# Mutating a minibinder against molybdenum cofactor guanylyltransferase

The starting design is a 63-residue minibinder that lays two helices across a loop-rich surface of molybdenum cofactor guanylyltransferase from Armatimonadota. Every structure and binding effect here is computed, and nothing has been measured.

Target sequence: MNERQAVVLTGGASRRMAADKANIEVRGVPMGLRIARELSAADWPVLVLGNQPLEGLPFQADAEQHQGPLAALREFAPEGKIVFVVSCDIPLFRSSVAEALSQSLLEADAAVPVIGGRPQYLCSAYRSTCFEVLRANPGLQRMEEWLGLLKPRWIDEARLRELGIDPDWARGANTPEQLRALLEKADATQDLG

Starting binder: SREEQIRQKKIKLDILVKEYDGLGAKVQDPKAAEEEKAEARAETKIKIKEWFKTLRELKALEA

Computed backbone of the complex, before any changes:
């Protein structure tokens, strides 16, 4: 088994955002592809999991569309001891987030950033054994229920900054307004990294 | 040679990626039978495991 792996989620559950977030461009590059390339270049081998492949990467299509991220992860078989899970709605993403969260695991089985008081479950490092817990519990419906069966380490904004991580690098968008604001910030930043 | 082994591993990774795209298309085909989709999902998992194994072997050769 590899030491580490990344999973980039291209499946969208939100009907309010009918457009595929993976194809929204940041400085002319589709966001999903930019995130995947960032991770690959930082030696996080990427599996694409969802409803569309990304060029040059292994791809596992969702068995059923619009079932949410937990369903997609339930079908996932880890190939790395540490799995970094990221969705395609983090315009300012940098791969140093994955490294810092992986190093923050220690005795925990998940390292989850908390930004603006909100856990970023889909920008988080998980030990591969977490997915065995998910498969063993088919009744789980929500990410927080899964995390309730795990031993997460919550990484707040102050701790992220101590690790050299700008919280915006792990900030996902949940509404079109949030996504637009982050995209404007990403387009204004010279180093998208 | 080590260089030839590296080249062969890189070619294998590219071949496997193309196989995923075809299998993914089958899983997503609304006209495909459920048995065909289940077979494609199972084959996808086998090919993904092989890709990550091949990648690990390639990195060991390049070290």
């Amino acid at each position: 088994m590899n030491e580490r792996q990344a999973v980039v989620l291209t499946g969208g559950a939100s009907r309010r955002m009918a457009a595929d977030k993976a194809n929204i461009e940041v400085r002319g590059v589709p966001m999903g592809l930019r995130i995947a390339r960032e991770l690959s270049a930082a030696d996080w081998p990427v599996l694409v999991l969802g409803n569309q492949p990304l060029e040059g990467l292994p791809f596992q299509a969702d068995a059923e569309q619009h079932q949410g991220p937990l369903a997609a992860l339930r079908e996932f078989a880890p190939e790395g001891k540490i799995v970094f899970v990221v969705s395609c709605d983090i315009p300012l993403f940098r791969s140093s987030v994955a490294e810092a969260l992986s190093q923050s695991l220690l005795e925990a089985d998940a390292a989850v950033p908390v930004i603006g008081g909100r856990p970023q479950y889909l920008c988080s490092a998980y030990r591969s054994t977490c997915f065995e817990v998910l498969r063993a519990n088919p009744g789980l419906q929500r990410m927080e229920e899964w995390l309730g069966l795990l031993k997460p380490r919550w990484i707040d904004e102050a701790r992220l900054r101590e690790l050299g991580i700008d919280p915006d690098w792990a900030r996902g968008a949940n509404t079109p307004e949030q996504l637009r604001a982050l995209l404007e910030k990403a387009d204004a930043t010279q180093d998208l990294g | 040679s080590r260089e030839e082994q590296i080249r062969q591993k890189k070619i294998k990774l590219d071949i496997l990626v193309k196989e995923y795209d075809g299998l993914g298309a089958k899983v997503q085909d609304p006209k495909a039978a459920e048995e065909e989709k289940a077979e494609a999902r199972a084959e996808t998992k086998i090919k993904i495991k092989e890709w990550f194994k091949t990648l690990r072997e390639l990195k060991a050769l390049e070290a």

On the binder's first helix, Val17, Tyr20, Val27 and Gln28 follow the target loop from Gly56 to Ala61. On the second, Ile48, Trp51, Phe52 and Leu55 cover target Pro45, Leu47 and Pro58, while binder Lys45 and Lys59 form salt bridges with target Glu75 and Asp43, respectively. Each variant is built on the best design so far, the incumbent, and compared with it. All mutations are in the binder.

## Ile46Asp and Trp51Tyr

Both mutations are on the second helix, where Ile46 has no steady contact with the target and Trp51 rests against target Pro58. The predicted interface is about as good as the incumbent's, so neither is kept.

Asp46 also stays clear of the target, and Tyr51 still covers Pro58, although binder Arg56 loses its hydrogen bond to target Asn2. Aromatic rings pack well against proline, and the smaller ring seems sufficient here.

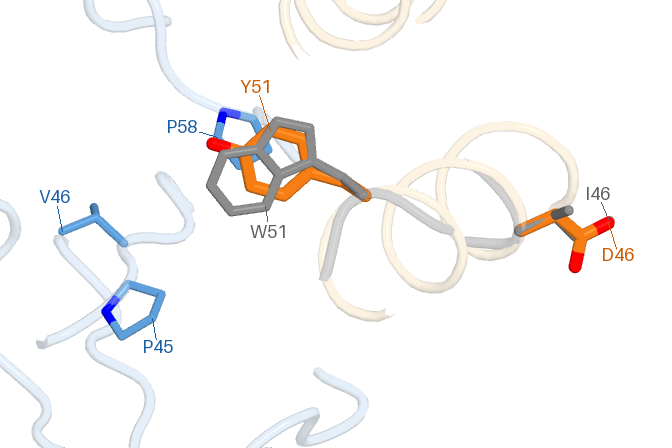
Trp51Tyr and Ile46Asp with target Pro45, Val46 and Pro58, with old side chains in gray, new ones in orange and target residues in blue. Only one of the repeated predictions is pictured each time, with dashes for its possible hydrogen bonds; the text goes by what most predictions agree on, which may be fewer bonds.

## Val17Ile and Phe52Ile

Val17 touches target Gly56 and Leu57, while Phe52 spans target Gln5, Pro45, Leu47 and Glu79. With isoleucine at both positions, predicted affinity falls, and the incumbent stays.

Ile17 keeps the old contacts and adds target Pro58, but Ile52 reaches only Glu79. Binder Ile48 and Arg56 also lose their packing against target Gln60 and Asn2, though binder Lys45 gains a hydrogen bond to the backbone of target Glu75. Losing the broad aromatic ring is a plausible cause, but the two mutations are not separated.

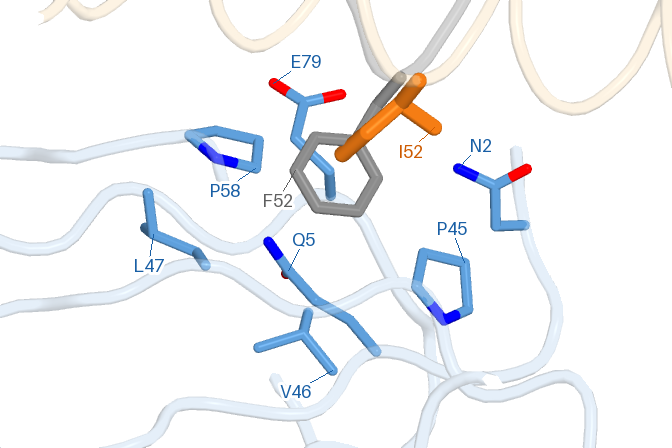
Phe52Ile with target Gln5, Pro45, Leu47 and Glu79.

## Val17Ser

A small polar side chain replaces the valine lying against target Gly56 and Leu57. The modelled binder holds the target far less firmly, and the mutation is dropped.

No reliable pose emerges, so there are no new contacts to inspect. With the rest of the interface as it stands, the first helix may depend on the valine's nonpolar packing.

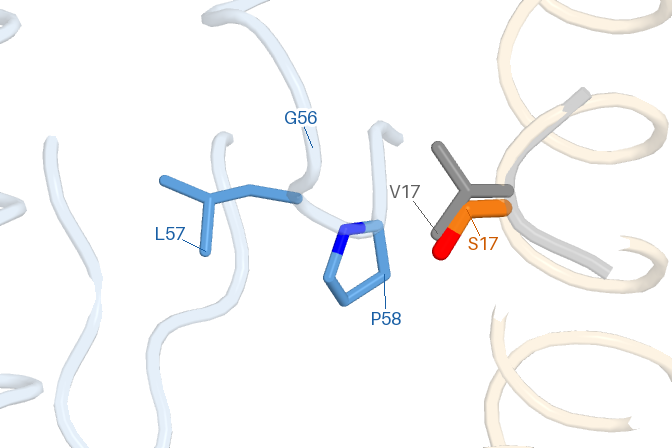
Val17Ser laid onto the earlier design's pose, with target Gly56, Leu57 and Pro58.

## Lys59Arg

Lys59, near the end of the second helix, pairs with target Asp43. The arginine variant is predicted to be about as effective a binder as the incumbent and is not adopted.

Arg59 preserves the salt bridge and also leans on target Pro45, while the hydrogen bond from binder Arg56 to target Asn2 disappears. Either positive side chain appears to suit the neighbouring aspartate.

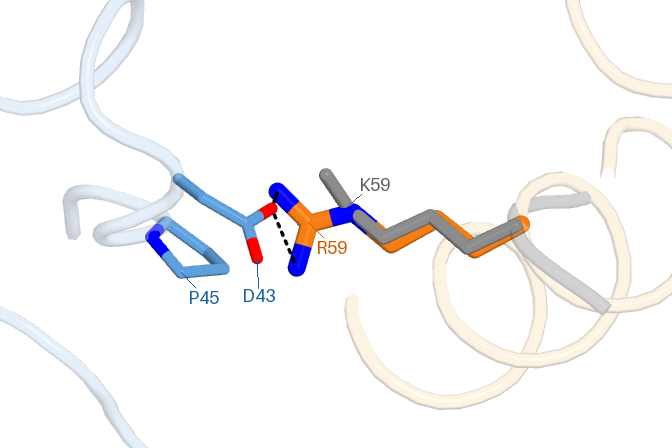
Lys59Arg with target Asp43 and Pro45.

## Lys59Leu

Leucine removes the charge that lets Lys59 pair with target Asp43. With this mutation, the binder is expected to track the incumbent closely, so lysine remains.

Leu59 makes no lasting target contact, and binder Tyr20 picks up target Phe59. The salt bridge looks dispensable, perhaps because water competes for charges at the edge of an interface, or because the added contact compensates.

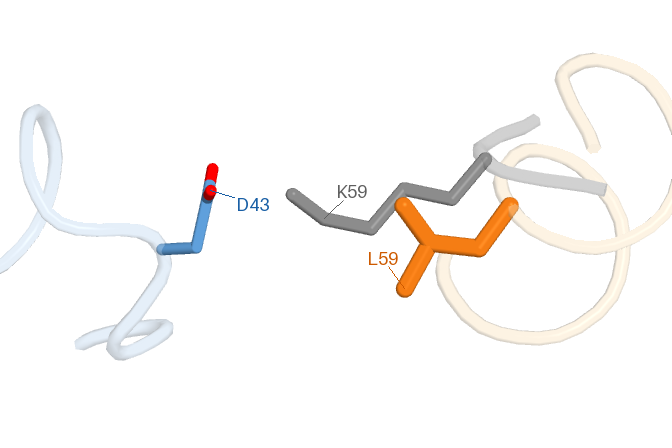
Lys59Leu with target Asp43.

## Lys49His

Lys49, on the second helix, lies against target Glu79 without forming a salt bridge. The computed interface with histidine is better, making this the new incumbent.

His49 keeps the packing and adds a hydrogen bond to Glu79, although binder Arg56 loses its bond to target Asn2. The shorter, more rigid histidine probably presents a donor to the carboxylate more precisely than a flexible lysine does.

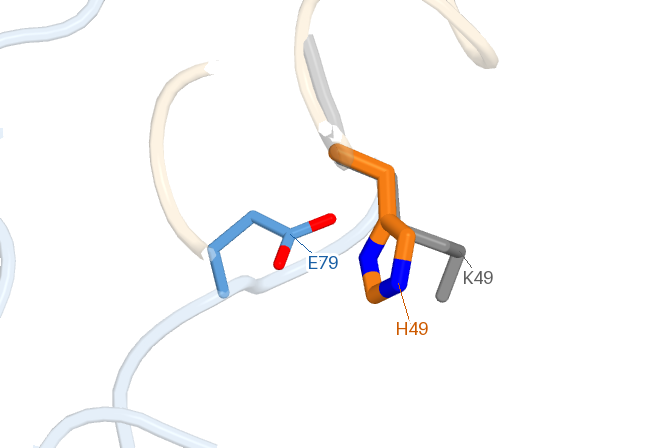
Lys49His with target Glu79.

## Arg41Trp and Arg56Met

These arginines lie far apart on the second helix: Arg41 contacts target Ala63, and Arg56 only grazes target Met1 and Asn2. Predicted affinity drops sharply, and both arginines stay.

The variant cannot be placed on the target with confidence. Tryptophan may be too bulky, or removing two positive charges may hurt against this rather acidic surface, but no contacts are available to decide.

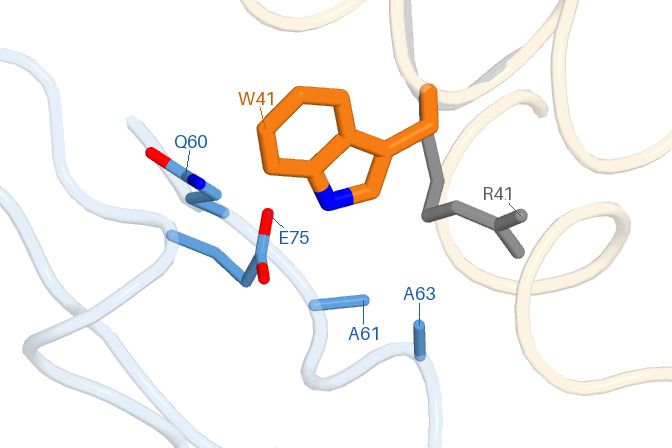
Arg41Trp with target Gln60, Ala61, Ala63 and Glu75.

## Lys45Ser and Phe52Gln

Lys45 forms the salt bridge to target Glu75, and Phe52 sits among target Gln5, Pro45, Leu47 and Glu79. With both replaced, the binder is predicted to grip much more loosely, so the pair is discarded.

There is no dependable pose. Serine cannot make the salt bridge, and polar glutamine is a poor substitute for a ring against proline and leucine. Either change could account for the loss.

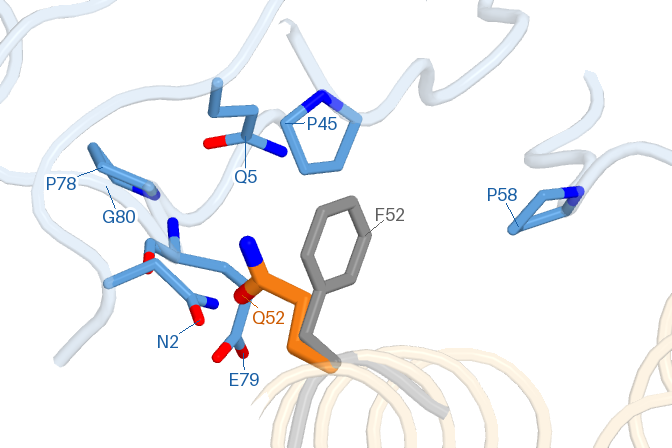
Phe52Gln laid onto the earlier design's pose, with target Gln5, Pro45 and Glu79.

## Val17Ser in the His49 background

Serine again replaces the valine beside target Gly56 and Leu57, now with His49 in the binder. The variant is modelled as a far weaker binder, and the incumbent stands.

Its placement is again uncertain. The hydrogen bond gained on the second helix apparently cannot offset the packing lost from the first.

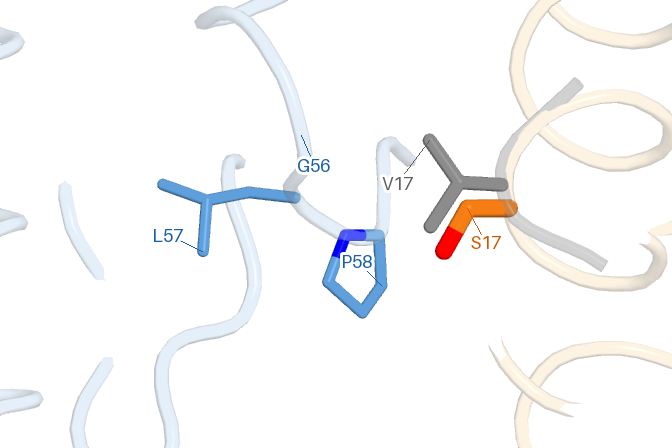
Val17Ser superposed on the earlier design's pose, with target Gly56, Leu57 and Pro58.

## Val27Phe and His49Phe

Val27 on the first helix touches target Ala61, and His49 hydrogen-bonds to target Glu79. With phenylalanine at both, the binder is expected to fall far short of the incumbent, so neither is carried forward.

No convincing complex is predicted. Phe49 cannot donate the side-chain hydrogen bond, and Phe27 may crowd the target loop, but their shares of the loss are unknown.

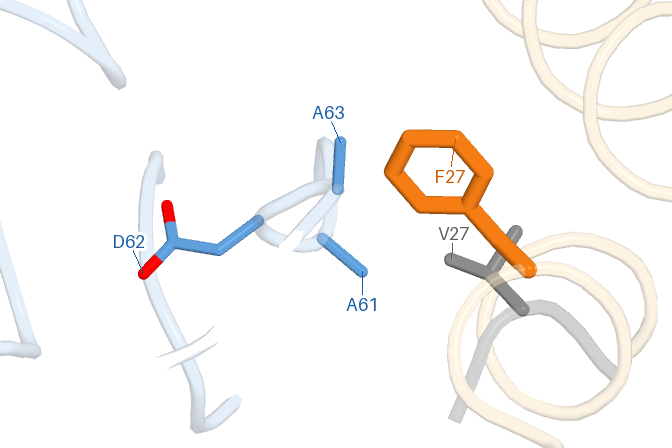
Val27Phe with target Ala61, Asp62 and Ala63.

## Thr44Leu and Lys59Asn

On the second helix, Thr44 meets target Gln60 and Lys59 pairs with target Asp43. The predicted interface is far worse, and the incumbent is unchanged.

The pose is too uncertain to interpret. Since position 59 tolerates both arginine and leucine, one suspect is the larger, nonpolar Leu44 against polar Gln60. Neither mutation is tested alone, however, and asparagine is also a poor helix former.

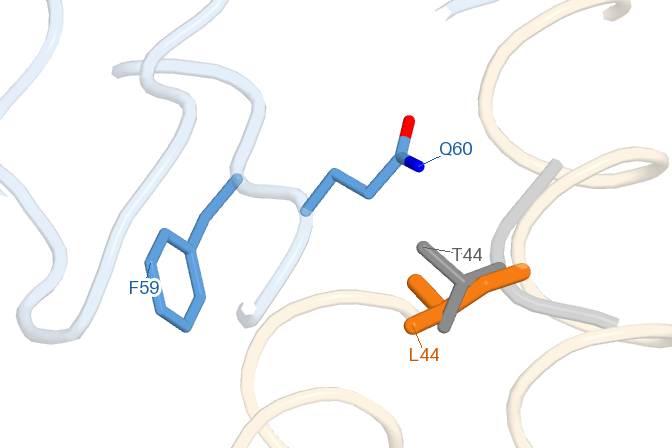
Thr44Leu laid onto the earlier design's pose, with target Phe59 and Gln60.

## Asp21Val and Lys59Arg

Asp21 on the first helix just brushes target Pro53, while Lys59 has its salt bridge to target Asp43. Predicted affinity improves, and both mutations enter the incumbent.

Val21 settles against Pro53, Arg59 keeps the bridge and adds target Pro45, and binder Tyr20 gains target Phe59. Lys59Arg alone makes little difference in the starting design, which points toward Val21, a better match for a proline ring than a carboxylate. That remains an inference, since the two could act together.

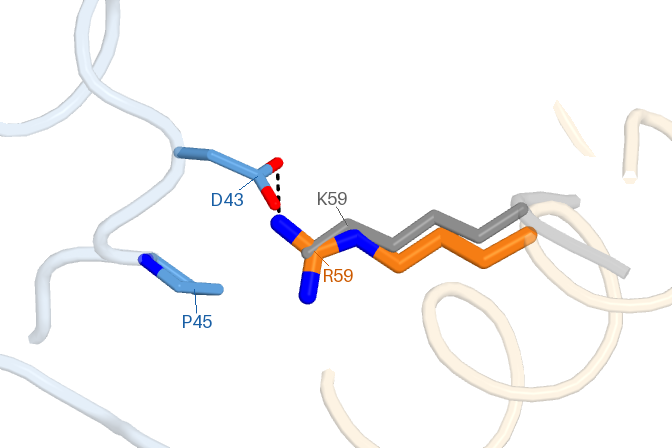
Lys59Arg shown alongside target Asp43 and Pro45.

## Trp51Leu and Phe52Val

Trp51 covers target Pro58, and its neighbour Phe52 contacts target Gln5, Pro45, Leu47 and Glu79. With smaller aliphatic residues at both, the modelled hold on the target is far weaker, so the rings are retained.

The variant finds no well-defined position. Leucine and valine are still hydrophobic, which suggests that this patch also needs size and shape to be matched.

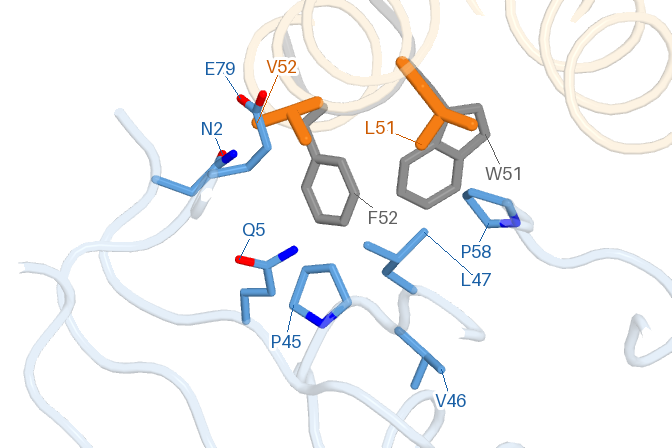
Phe52Val and Trp51Leu laid onto the earlier design's pose, with target Pro45, Leu47, Pro58 and Glu79.

## Val17Ser and Tyr20Leu

Val17 contacts target Gly56 and Leu57, and Tyr20, one helical turn along, contacts target Pro58 and Phe59. This variant is predicted to be a stronger binder and becomes the incumbent.

Ser17 only skims target Gly56, Leu57 and Pro58, and Leu20 rests on Pro58. Binder Gln28 also loses its hydrogen bond to the backbone of target Asn51, so the contacts do not explain the gain. Val17Ser alone is very damaging in two earlier backgrounds. Perhaps Leu20 and the previously acquired Val21 seat the helix so that Val17 is no longer needed.

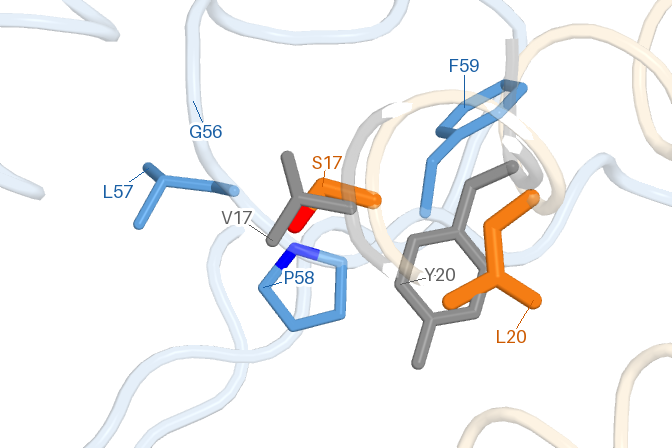
Tyr20Leu and Val17Ser with target Gly56, Leu57, Pro58 and Phe59.

## Ser17Glu and His49Lys

Ser17 lightly touches target Gly56 through Pro58, and His49 packs against and hydrogen-bonds to target Glu79. With both charged replacements, the binder is expected to underperform the incumbent by a wide margin, and they are rejected.

The modelled binder moves to another surface, where Glu17 touches target Glu177 and forms a salt bridge with target Arg180, while Lys49 sits near the like charge of target Arg16. The move suggests that the pair no longer suits the original site, though neither mutation can be singled out.

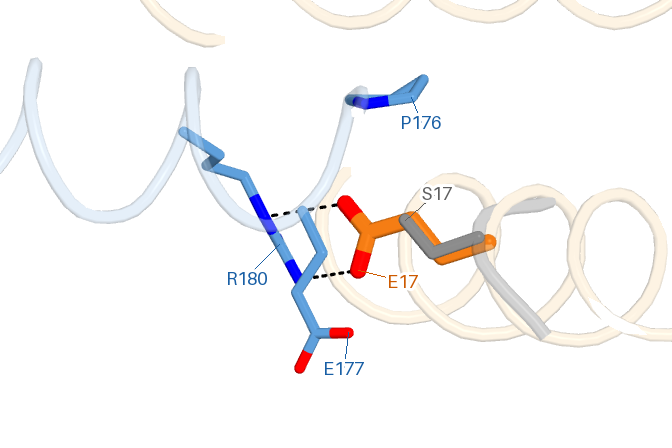
Ser17Glu with target Pro176, Glu177 and Arg180, with the old binder laid onto the new pose.

## The design with Val17Ser, Tyr20Leu, Asp21Val, Lys49His and Lys59Arg

The best design overall carries these five mutations. It is predicted to bind far better than the start, with a confidently modelled interface.

Final binder: SREEQIRQKKIKLDILSKELVGLGAKVQDPKAAEEEKAEARAETKIKIHEWFKTLRELRALEA

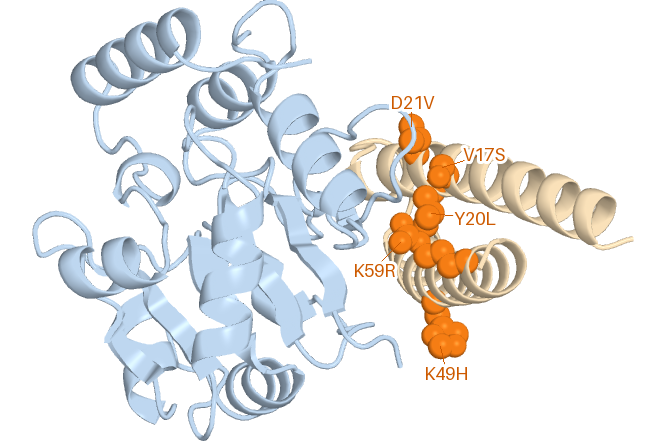
The whole final complex, with the target in pale blue, the binder in pale orange and side chains that differ from the start as orange spheres.

## What this target wants from a binder

The predictions favor nonpolar coverage of target Pro45, Leu47, Pro53 and Pro58, supplied by binder Leu20, Val21, Ile48, Trp51, Phe52 and Leu55. Phenylalanine looks worth keeping at 52, although every replacement comes with a second mutation, while tyrosine appears acceptable at 51. Beside this core, they favor histidine at binder position 49, hydrogen-bonded to target Glu79. Binder Val27, Gln28, Arg41 and Thr44 line target Gln60, Ala61 and Ala63, and binder position 59 accepts lysine, arginine or leucine.

The predictions disfavor the combinations that shrink Phe52, replace His49, or put bulkier hydrophobic residues at 27, 41 or 44. Position 17 depends on its setting: serine is favored only in the design that also has Leu20, Val21 and Arg59, so avoid transferring it on its own.